# A nanobody interface on a Marinobacterium CoA-binding domain

A surface that mixes carboxylates with exposed nonpolar side chains poses two problems at once: a binder must cover the nonpolar groups, and it must compensate any charge that it strips of water. The site considered here, on a CoA-binding domain-containing protein from an unclassified Marinobacterium, is such a surface. On the target, the acidic run D47, D48 and E49 leads into P50 and W51, while D25 and E28 lie among I24, F26 and H29. The target's K54 and R86 add positive charge.

Target sequence: MLDKILNAFRNSKWRGSSFIIVGIDFVEHQLAQALLERGGKIIAFIDDEPWSHKTEMLGAPLRYPSEIEALAQRHDVQAVVTFNQRAELLPDECIQQLSSMNIPTVQMDPNLSLEEQLNTISSTLASYEQK

Starting nanobody: QVQLVESGGGLVQAGGSLRLSCAASGRTFSIFAMAWFRQAPGKEREFVAAVIRYASPGYADSVKGRFTISRDNAKNTVFLQMNSLKPEDTAVYYCAARVRVTTGSSYTYKTYWGQGTQVTVSS

Structure prediction before any mutation:
């Protein structure tokens, strides 16, 4: 009974929350899939190669780094997540503009377990709501 | 490094079909994505189709429904099945591979190109 209750909360934990994921490799795919399984939404994956933008990942489009601010504002994105390995796609100017819109950027350590990554997002969102 | 060799080009009548192949060799374990481009005389090289490791295949609007990209991961080979060919499809077709390059705790991508294969569609 407790496990069913906890699973129900886990499966809906991210309902109503939307994210932009920077990068299109294994770690980004794995995190995005976990967010989707828990009711979250992926607005876009970010990549700088033009020909990747004719493809989709997990039902979401691939978009340029220059589109991040507009997408985040238009879709009321809760967070933009980047892994340390692709931090160059998210320049400081973009981070500052997102912050001015009250949208946190999460700089994720790819060595964290998936559960730790999800907890990092939760902690970051909780911190922003208190501000 | 990565080497790409295209094959399967040729002369075909409008409405016909061709199947292009691109065989990758060298350090192929790092290949993240493969794509087809084409360049007609006097025009810019344009995207045709791509496969990315974790994504659905992508196509240029001009070839959707007529061309199909596929891959054989065991042979590091990508194919382009071209059906319902039109004279406008006449071009040199190039294979490209996007290779993951690791530097310290980070990575980036580098693109390698094949030499191209000529496709000519007669009216």
């Amino acid at each position: 009974m407790l496990d069913k209750i906890l699973n129900a909360f886990r499966n809906s934990k991210w309902r109503g929350s939307s994210f932009i994921i920077v990068g299109i490799d294994f770690v980004e795919h794995q995190l995005a899939q976990a967010l989707l399984e828990r009711g979250g939404k992926i607005i876009a994956f970010i990549d700088d190669e033009p020909w990747s933008h004719k493809t989709e990942m997990l039902g979401a489009p691939l978009r340029y780094p220059s589109e991040i601010e507009a997408l985040a504002q238009r879709h009321d994105v809760q967070a933009v997540v980047t892994f340390n390995q692709r931090a160059e796609l998210l320049p400081d100017e973009c981070i500052q503009q997102l912050s001015s819109m009250n949208i946190p950027t999460v700089q994720m350590d790819p060595n964290l377990s998936l559960e730790e990554q999800l907890n990092t997002i939760s902690s970051t969102l909780a911190s922003y709501e208190q501000k | 490094q990565v080497q790409l060799v295209e094959s399967g080009g040729g002369l075909v009548q409008a409405g016909g079909s061709l199947r292009l192949s691109c065989a990758a060799s060298g350090r192929t374990f790092s290949i993240f994505a493969m794509a087809w481009f084409r360049q007609a005389p006097g025009k810019e090289r344009e995207f045709v189709a791509a496969v990315i490791r974790y994504a659905s295949p992508g196509y240029a609007d001009s070839v959707k429904g007529r061309f199909t990209i596929s891959r054989d991961n065991a042979k590091n080979t990508v194919f382009l099945q071209m059906n319902s060919l039109k004279p406008e499809d006449t071009a040199v077709y190039y294979c490209a591979a996007r290779v993951r390059v690791t530097t310290g705790s980070s990575y980036t991508y580098k693109t390698y190109w094949g030499q191209g294969t000529q496709v000519t569609v007669s009216s």

Both chains are numbered sequentially, without an antibody numbering scheme. The structures are all computed, and every change in binding is a model's assessment of the variant's interface rather than a measurement. Every swap is in the nanobody, and each design is made from and compared with the current lead, initially the starting sequence.

## CDR3 and the acidic loops

The first design combines R98H and R100I in CDR3. R98 forms salt bridges with target D47 and D48 and rests against E49 and W51, despite the like charge of target R86 nearby. R100 pairs with target D25. The design comes out far behind in the prediction, and the model cannot place it reliably. Neither mostly neutral histidine nor nonpolar isoleucine supplies arginine's charge, a likely cause, though the two losses cannot be separated.

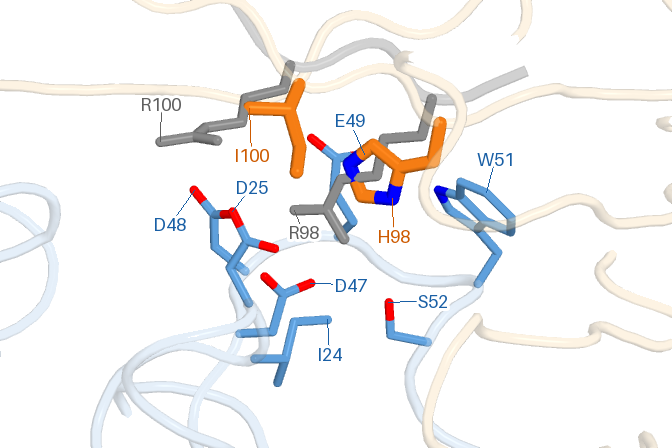
R98H and R100I near target D25, D47, D48, E49 and W51, with old side chains in gray, new ones in orange and target residues in blue. The close-ups each come from a single predicted structure, whose polar contacts are dashed; only those that persist from model to model count as bonds in the text.

S105G removes a CDR3 side chain that only grazes target Q85. Predicted binding is essentially unchanged, and the lead stays. Glycine grazes Q85 too, so the serine hydroxyl seems to add little. The hydrogen bond from nanobody Y109 to target D25 disappears without evident cost.

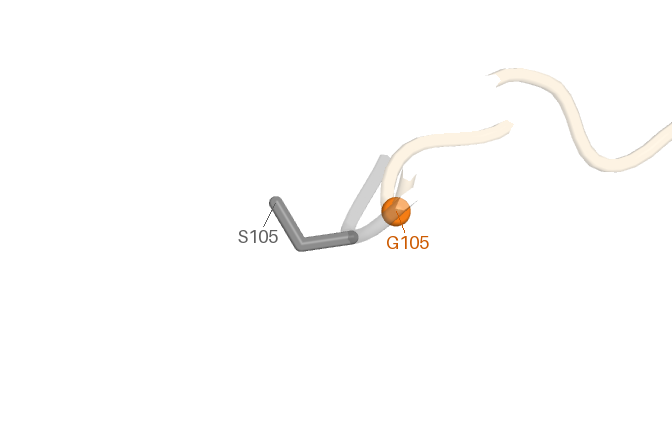
The S105G swap, with no target residue near enough to be drawn.

R98F replaces the arginine facing the target's acidic run, and S106T alters a serine at the fringe of target Q85. By the model, this design is much less likely to bind, and it has no dependable pose. Phenylalanine could in principle lie against target W51 but cannot pair with carboxylates, which makes it the more probable culprit.

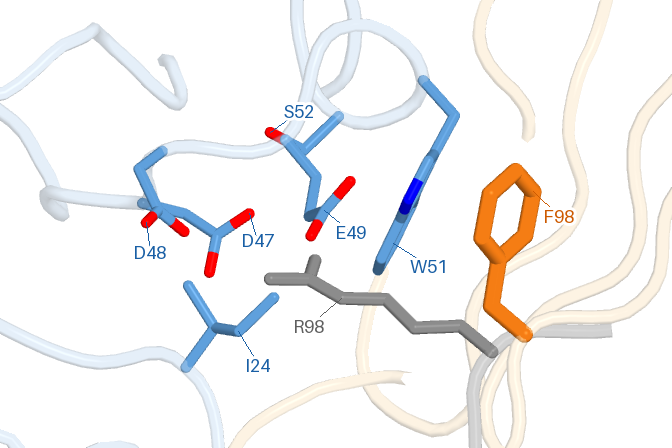
R98F beside target D47, D48, E49 and W51.

## CDR1, CDR2 and the surface around the tryptophan

The next design carries M34V, A35L and Y54F. In CDR1, M34 brushes target W51 and A35 sits against it, while Y54 in CDR2 lies across target D25, F26, H29 and M57. The result is a poorer predicted binder. F54 keeps the tyrosine's partners and L35 still meets W51, but V34 has no consistent contact. Nanobody A50 leaves target W51, and A55 leaves target M57. R98 trades its bridge to target D47 for one to E49, and nanobody D61 pairs with target K54. The larger leucine may disturb the fit around the tryptophan, although the missing tyrosine hydroxyl could also matter.

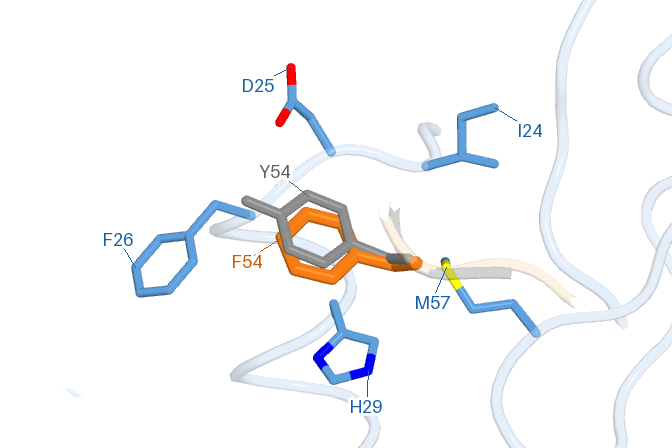
Y54F among target I24, D25, F26, H29 and M57.

G58S adds a side chain where CDR2 makes only glancing contact with target K54 and T55. The prediction stays about level, so the swap is not retained. S58 hydrogen-bonds to the backbone of target W51 and meets T55. Nanobody S56 gains a backbone hydrogen bond to target T55, and D61 bridges to target K54, while nanobody F47 and I52 lose their packing with K54 and T55, respectively. Gains and losses may cancel.

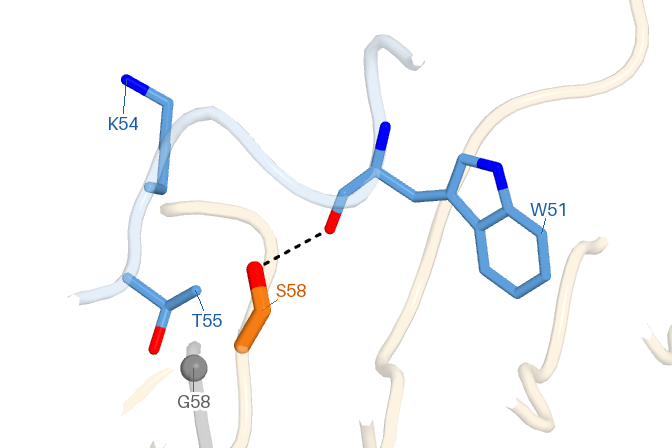
G58S next to target W51, K54 and T55.

F32M and Y109E replace two aromatics. F32 in CDR1 covers target I24 and D25, and Y109 in CDR3 hydrogen-bonds to D25 and leans on target R86. This design falls behind in the prediction. M32 retains only D25, and E109 loses the tyrosine's contacts while bringing a negative charge close to target D48. Repulsion and reduced nonpolar coverage are both plausible causes.

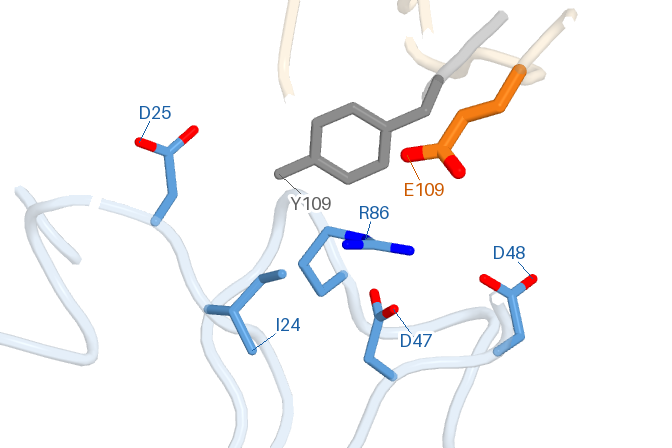
Y109E near target D25, D47, D48 and R86.

Y54H changes the ring that spans target D25, F26, H29 and M57, and S56V changes a residue whose backbone hydrogen-bonds to that of target E56. The pair gives a far poorer predicted binder, with no trustworthy placement. Histidine is smaller and more polar than tyrosine, and branched valine might constrain the loop, so either could be responsible.

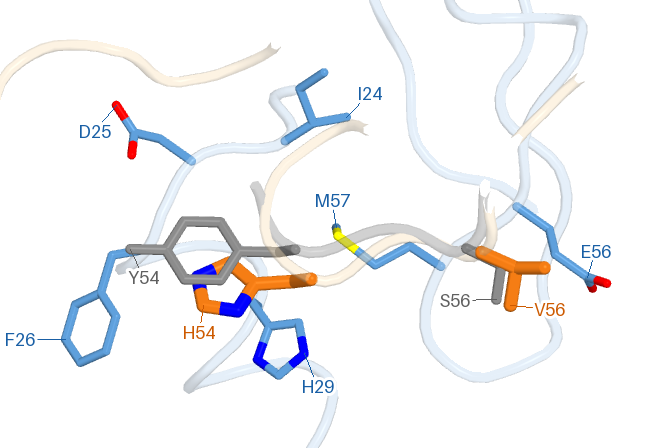
Y54H and S56V with target D25, F26, H29, E56 and M57.

F32L revisits the position over target I24 and D25, together with S56E at the backbone link to target E56. The design comes out ahead in the prediction and becomes the current lead. L32 keeps both partners, and nanobody E56 keeps the backbone hydrogen bond. An aromatic ring thus appears unnecessary at position 32, but the unchanged contacts neither explain the gain nor assign it to one swap.

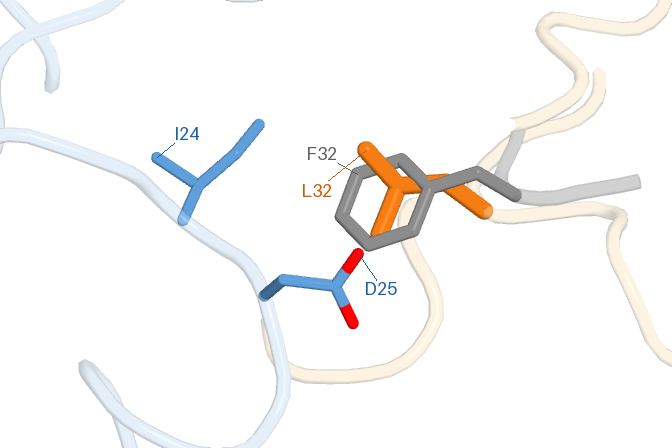
F32L against target I24 and D25.

## The aromatic patch and the CDR3 contacts

Y54M, R98G and S106P together alter the ring on the target's F26 patch, the arginine at its acidic run and the serine near its Q85. The model rates this design much less likely to bind. The pose shifts: M54 packs against target I24, D25, F26 and H29 and forms a backbone hydrogen bond with I24, but loses M57. G98 merely skims target W51, and P106 has no lasting contact. Nanobody L32 moves from target I24 to E49. The new contacts apparently cannot offset the losses, notably R98's salt bridges.

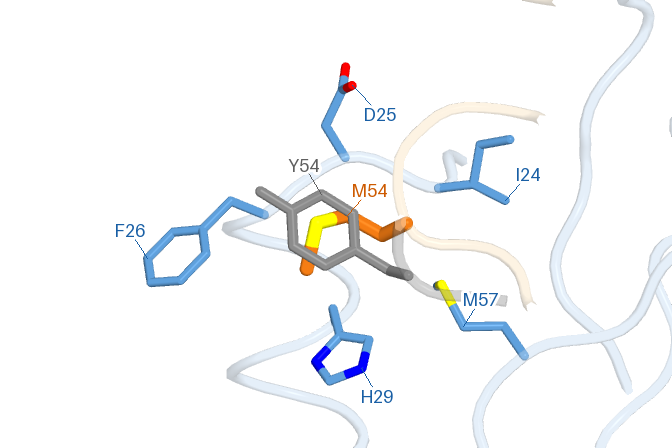
Y54M among target I24, D25, F26, H29 and M57.

L32D, R98D and Y109R each change a charge. L32 covers target I24 and D25, R98 bridges to target D47 and D48, and Y109 contacts target D25 and R86. The design is a much poorer predicted binder, and its position is uncertain. In the lead's geometry, both new aspartates would face target carboxylates and R109 would approach target R86, so repulsion is a reasonable inference.

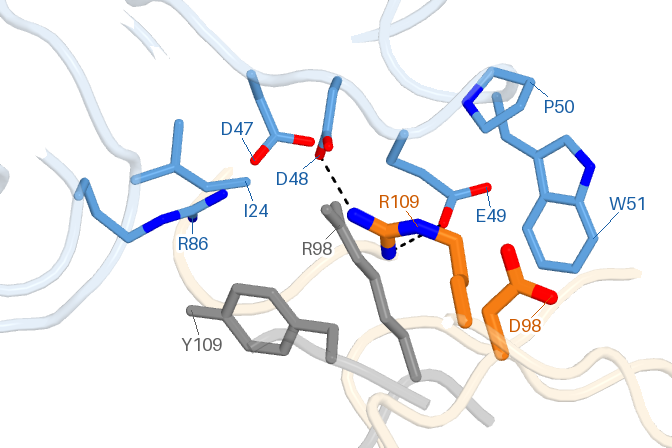
R98D and Y109R near target D47, D48, E49, W51 and R86.

Y54R, G58W and S106F replace the tyrosine on the target's F26 patch, the glycine beside its K54 and T55, and the serine bordering its Q85. In the prediction this design trails far behind, without a reliable complex. Arginine puts charge on a partly nonpolar surface and tryptophan may not fit where glycine did, but no single swap can be blamed.

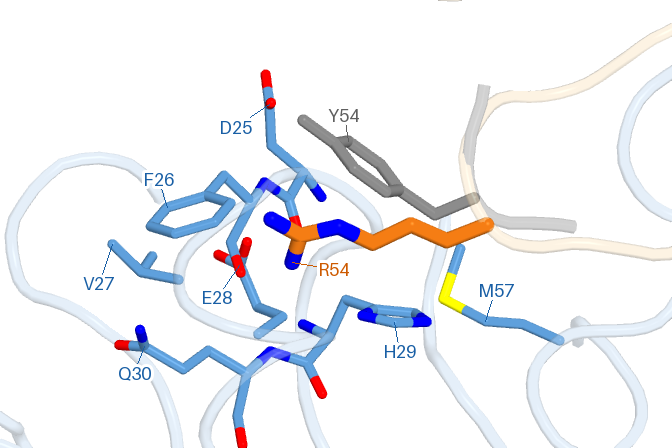
Y54R overlaid on the earlier design's pose, near target D25, F26, E28, H29 and M57.

S106T now appears alone, at the serine that lightly touches target Q85. The model finds it about as likely to bind as the lead, which is kept. Threonine makes the same marginal contact. This tolerance strengthens the case against R98F in the earlier pairing.

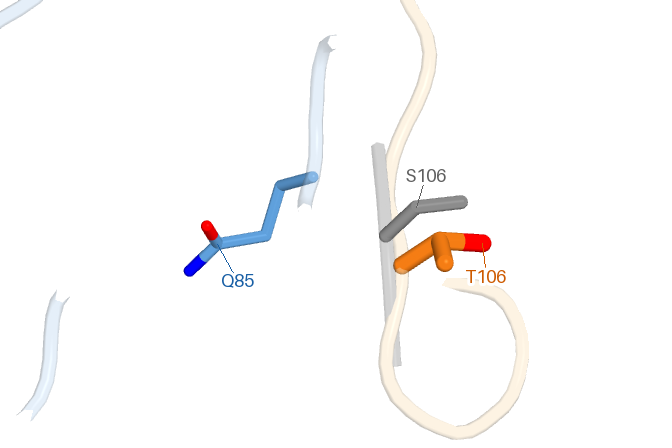
S106T beside target Q85.

S105N and S106D change both serines that skirt target Q85. Predicted binding hardly moves, and neither swap is carried forward. N105 still brushes Q85, while D106 makes no regular contact. These positions probably remain exposed enough for water to accommodate polar or charged groups.

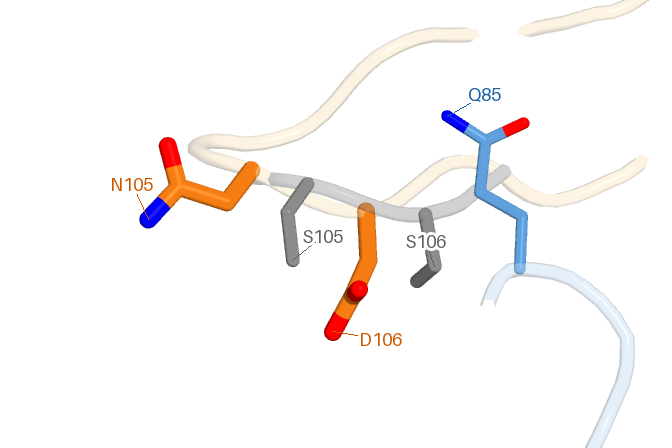
S105N and S106D near target Q85.

## CDR2 along the target's loops

Y54S, by itself, removes the ring lying on target D25, F26, H29 and M57. The design is far less likely to bind, by the model, which finds no convincing pose. Serine offers a hydroxyl but little surface, suggesting that tyrosine's broad packing is central here.

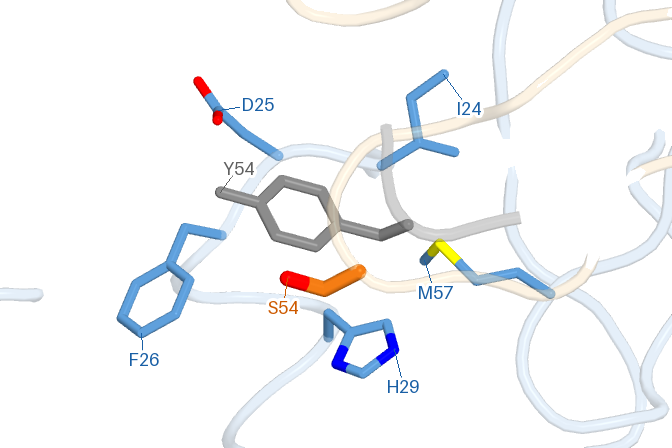
Y54S among target I24, D25, F26, H29 and M57.

L32V shortens the side chain on target I24 and D25, while G58I enlarges the residue beside target K54 and T55. The combination ends far behind in the prediction. V32 loses I24 and scarcely reaches D25. I58 meets T55, and nanobody E56 gains a backbone hydrogen bond there, but nanobody I52 loses target I24 and T55, and F47 loses target K54. Too little reach at 32, too much bulk at 58, or both could account for this.

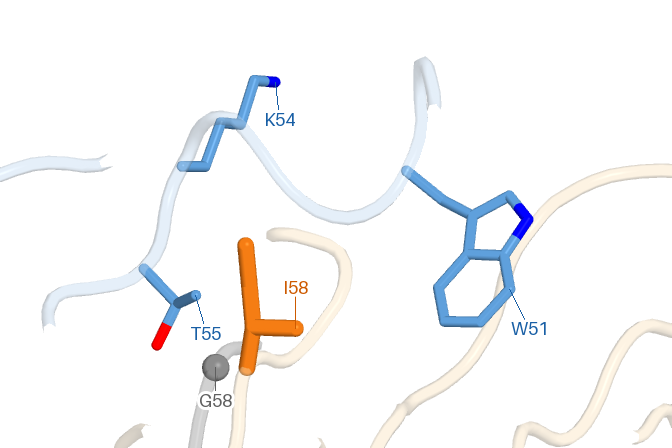
G58I next to target W51, K54 and T55.

I52N, A55V and Y107Q affect three packing residues: I52 contacts target I24, S52 and T55, A55 contacts target M57, and Y107 contacts target Q85 and R86. The outcome is a much poorer predicted binder that the model cannot position with confidence. Two amides replace largely nonpolar side chains, and valine may crowd M57, though their shares are unknown.

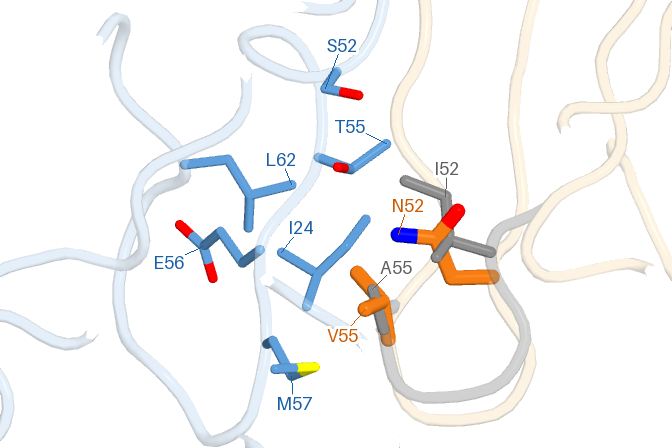
I52N and A55V near target I24, S52, T55 and M57.

G58A adds just a methyl group to the glycine that skims target K54 and T55. This is a better predicted binder, and it takes over as the current lead. A58 packs against both residues. Nanobody E56 gains a backbone hydrogen bond to target T55, and the backbones of nanobody Y107 and target Q85 now hydrogen-bond, although I52 loses target I24 and T55. The methyl probably fills a small space, and it may also stiffen the backbone. A tight, nonpolar fit would be consistent with serine's lack of benefit and the setbacks of designs carrying isoleucine or tryptophan.

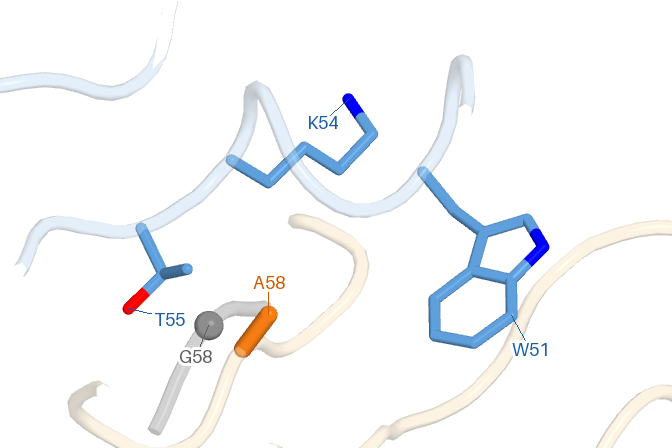
G58A next to target W51, K54 and T55.

## CDR3 at the rim

S106D, Y107R and T111R all lie in CDR3. In the current lead, S106 rests on target Q85, Y107 packs against target Q85 and R86 and shares a backbone hydrogen bond with Q85, and T111 just reaches target E49. The design comes out ahead in the prediction, and all three swaps are kept. R107 exchanges the tyrosine's contacts for a salt bridge with target E28, R111 pairs with target E49, and D106 has no stable partner. R98 also bridges to E49. Nanobody F37 and F47 gain target P50, while A35 and F37 lose target W51 and I52 loses target S52. Added charge complementarity is the likely reason, though neither arginine is tested alone.

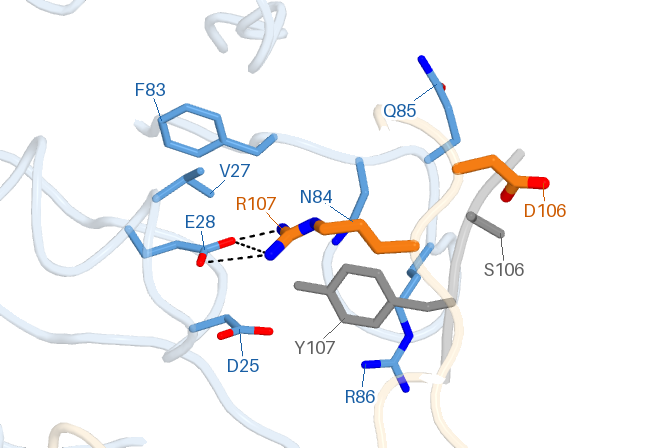
Y107R and S106D near target D25, E28, Q85 and R86.

## What the target asks of a binder

The best design overall carries F32L, S56E, G58A, S106D, Y107R and T111R. It is a far better predicted binder than the starting nanobody, and the model is confident of its interface.

Final nanobody: QVQLVESGGGLVQAGGSLRLSCAASGRTFSILAMAWFRQAPGKEREFVAAVIRYAEPAYADSVKGRFTISRDNAKNTVFLQMNSLKPEDTAVYYCAARVRVTTGSDRTYKRYWGQGTQVTVSS

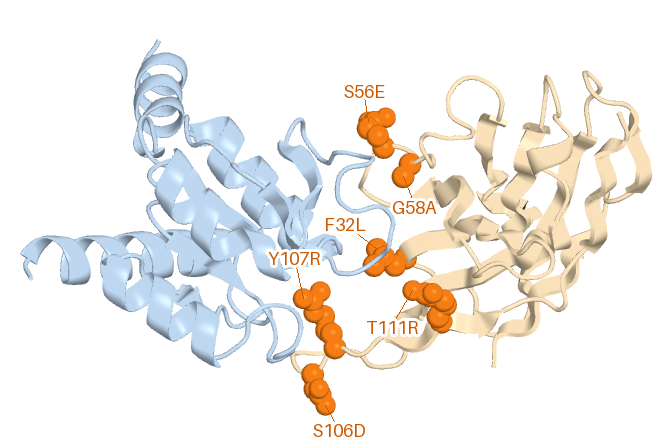
The whole final complex, with the target in pale blue, the nanobody in pale orange and side chains that differ from the start as orange spheres.

The predictions favor positive charge opposite the target's carboxylates: R98 at D47 and E49, R100 at D25, R107 at E28 and R111 at E49. Every design that replaces R98 falls far behind in the prediction, although each carries other swaps too.

They also favor closely sized packing residues. The clearest cases are a large aromatic at nanobody position 54, preferably tyrosine, over target F26 and H29, and alanine at 58 against target K54 and T55. Leucine at 32 covers target I24, and nanobody A33, F47, A50 and I52 surround target W51. Position 56 binds largely through its backbone and accepts glutamate, while 105 and 106 tolerate several small or polar residues.

By the model, the main things to avoid are a small side chain at 54 and, on the less direct evidence of combined swaps, bulk at 58, a shortened side chain at 32, and acidic residues at 32, 98 or 109, where they would face the target's own negative charges.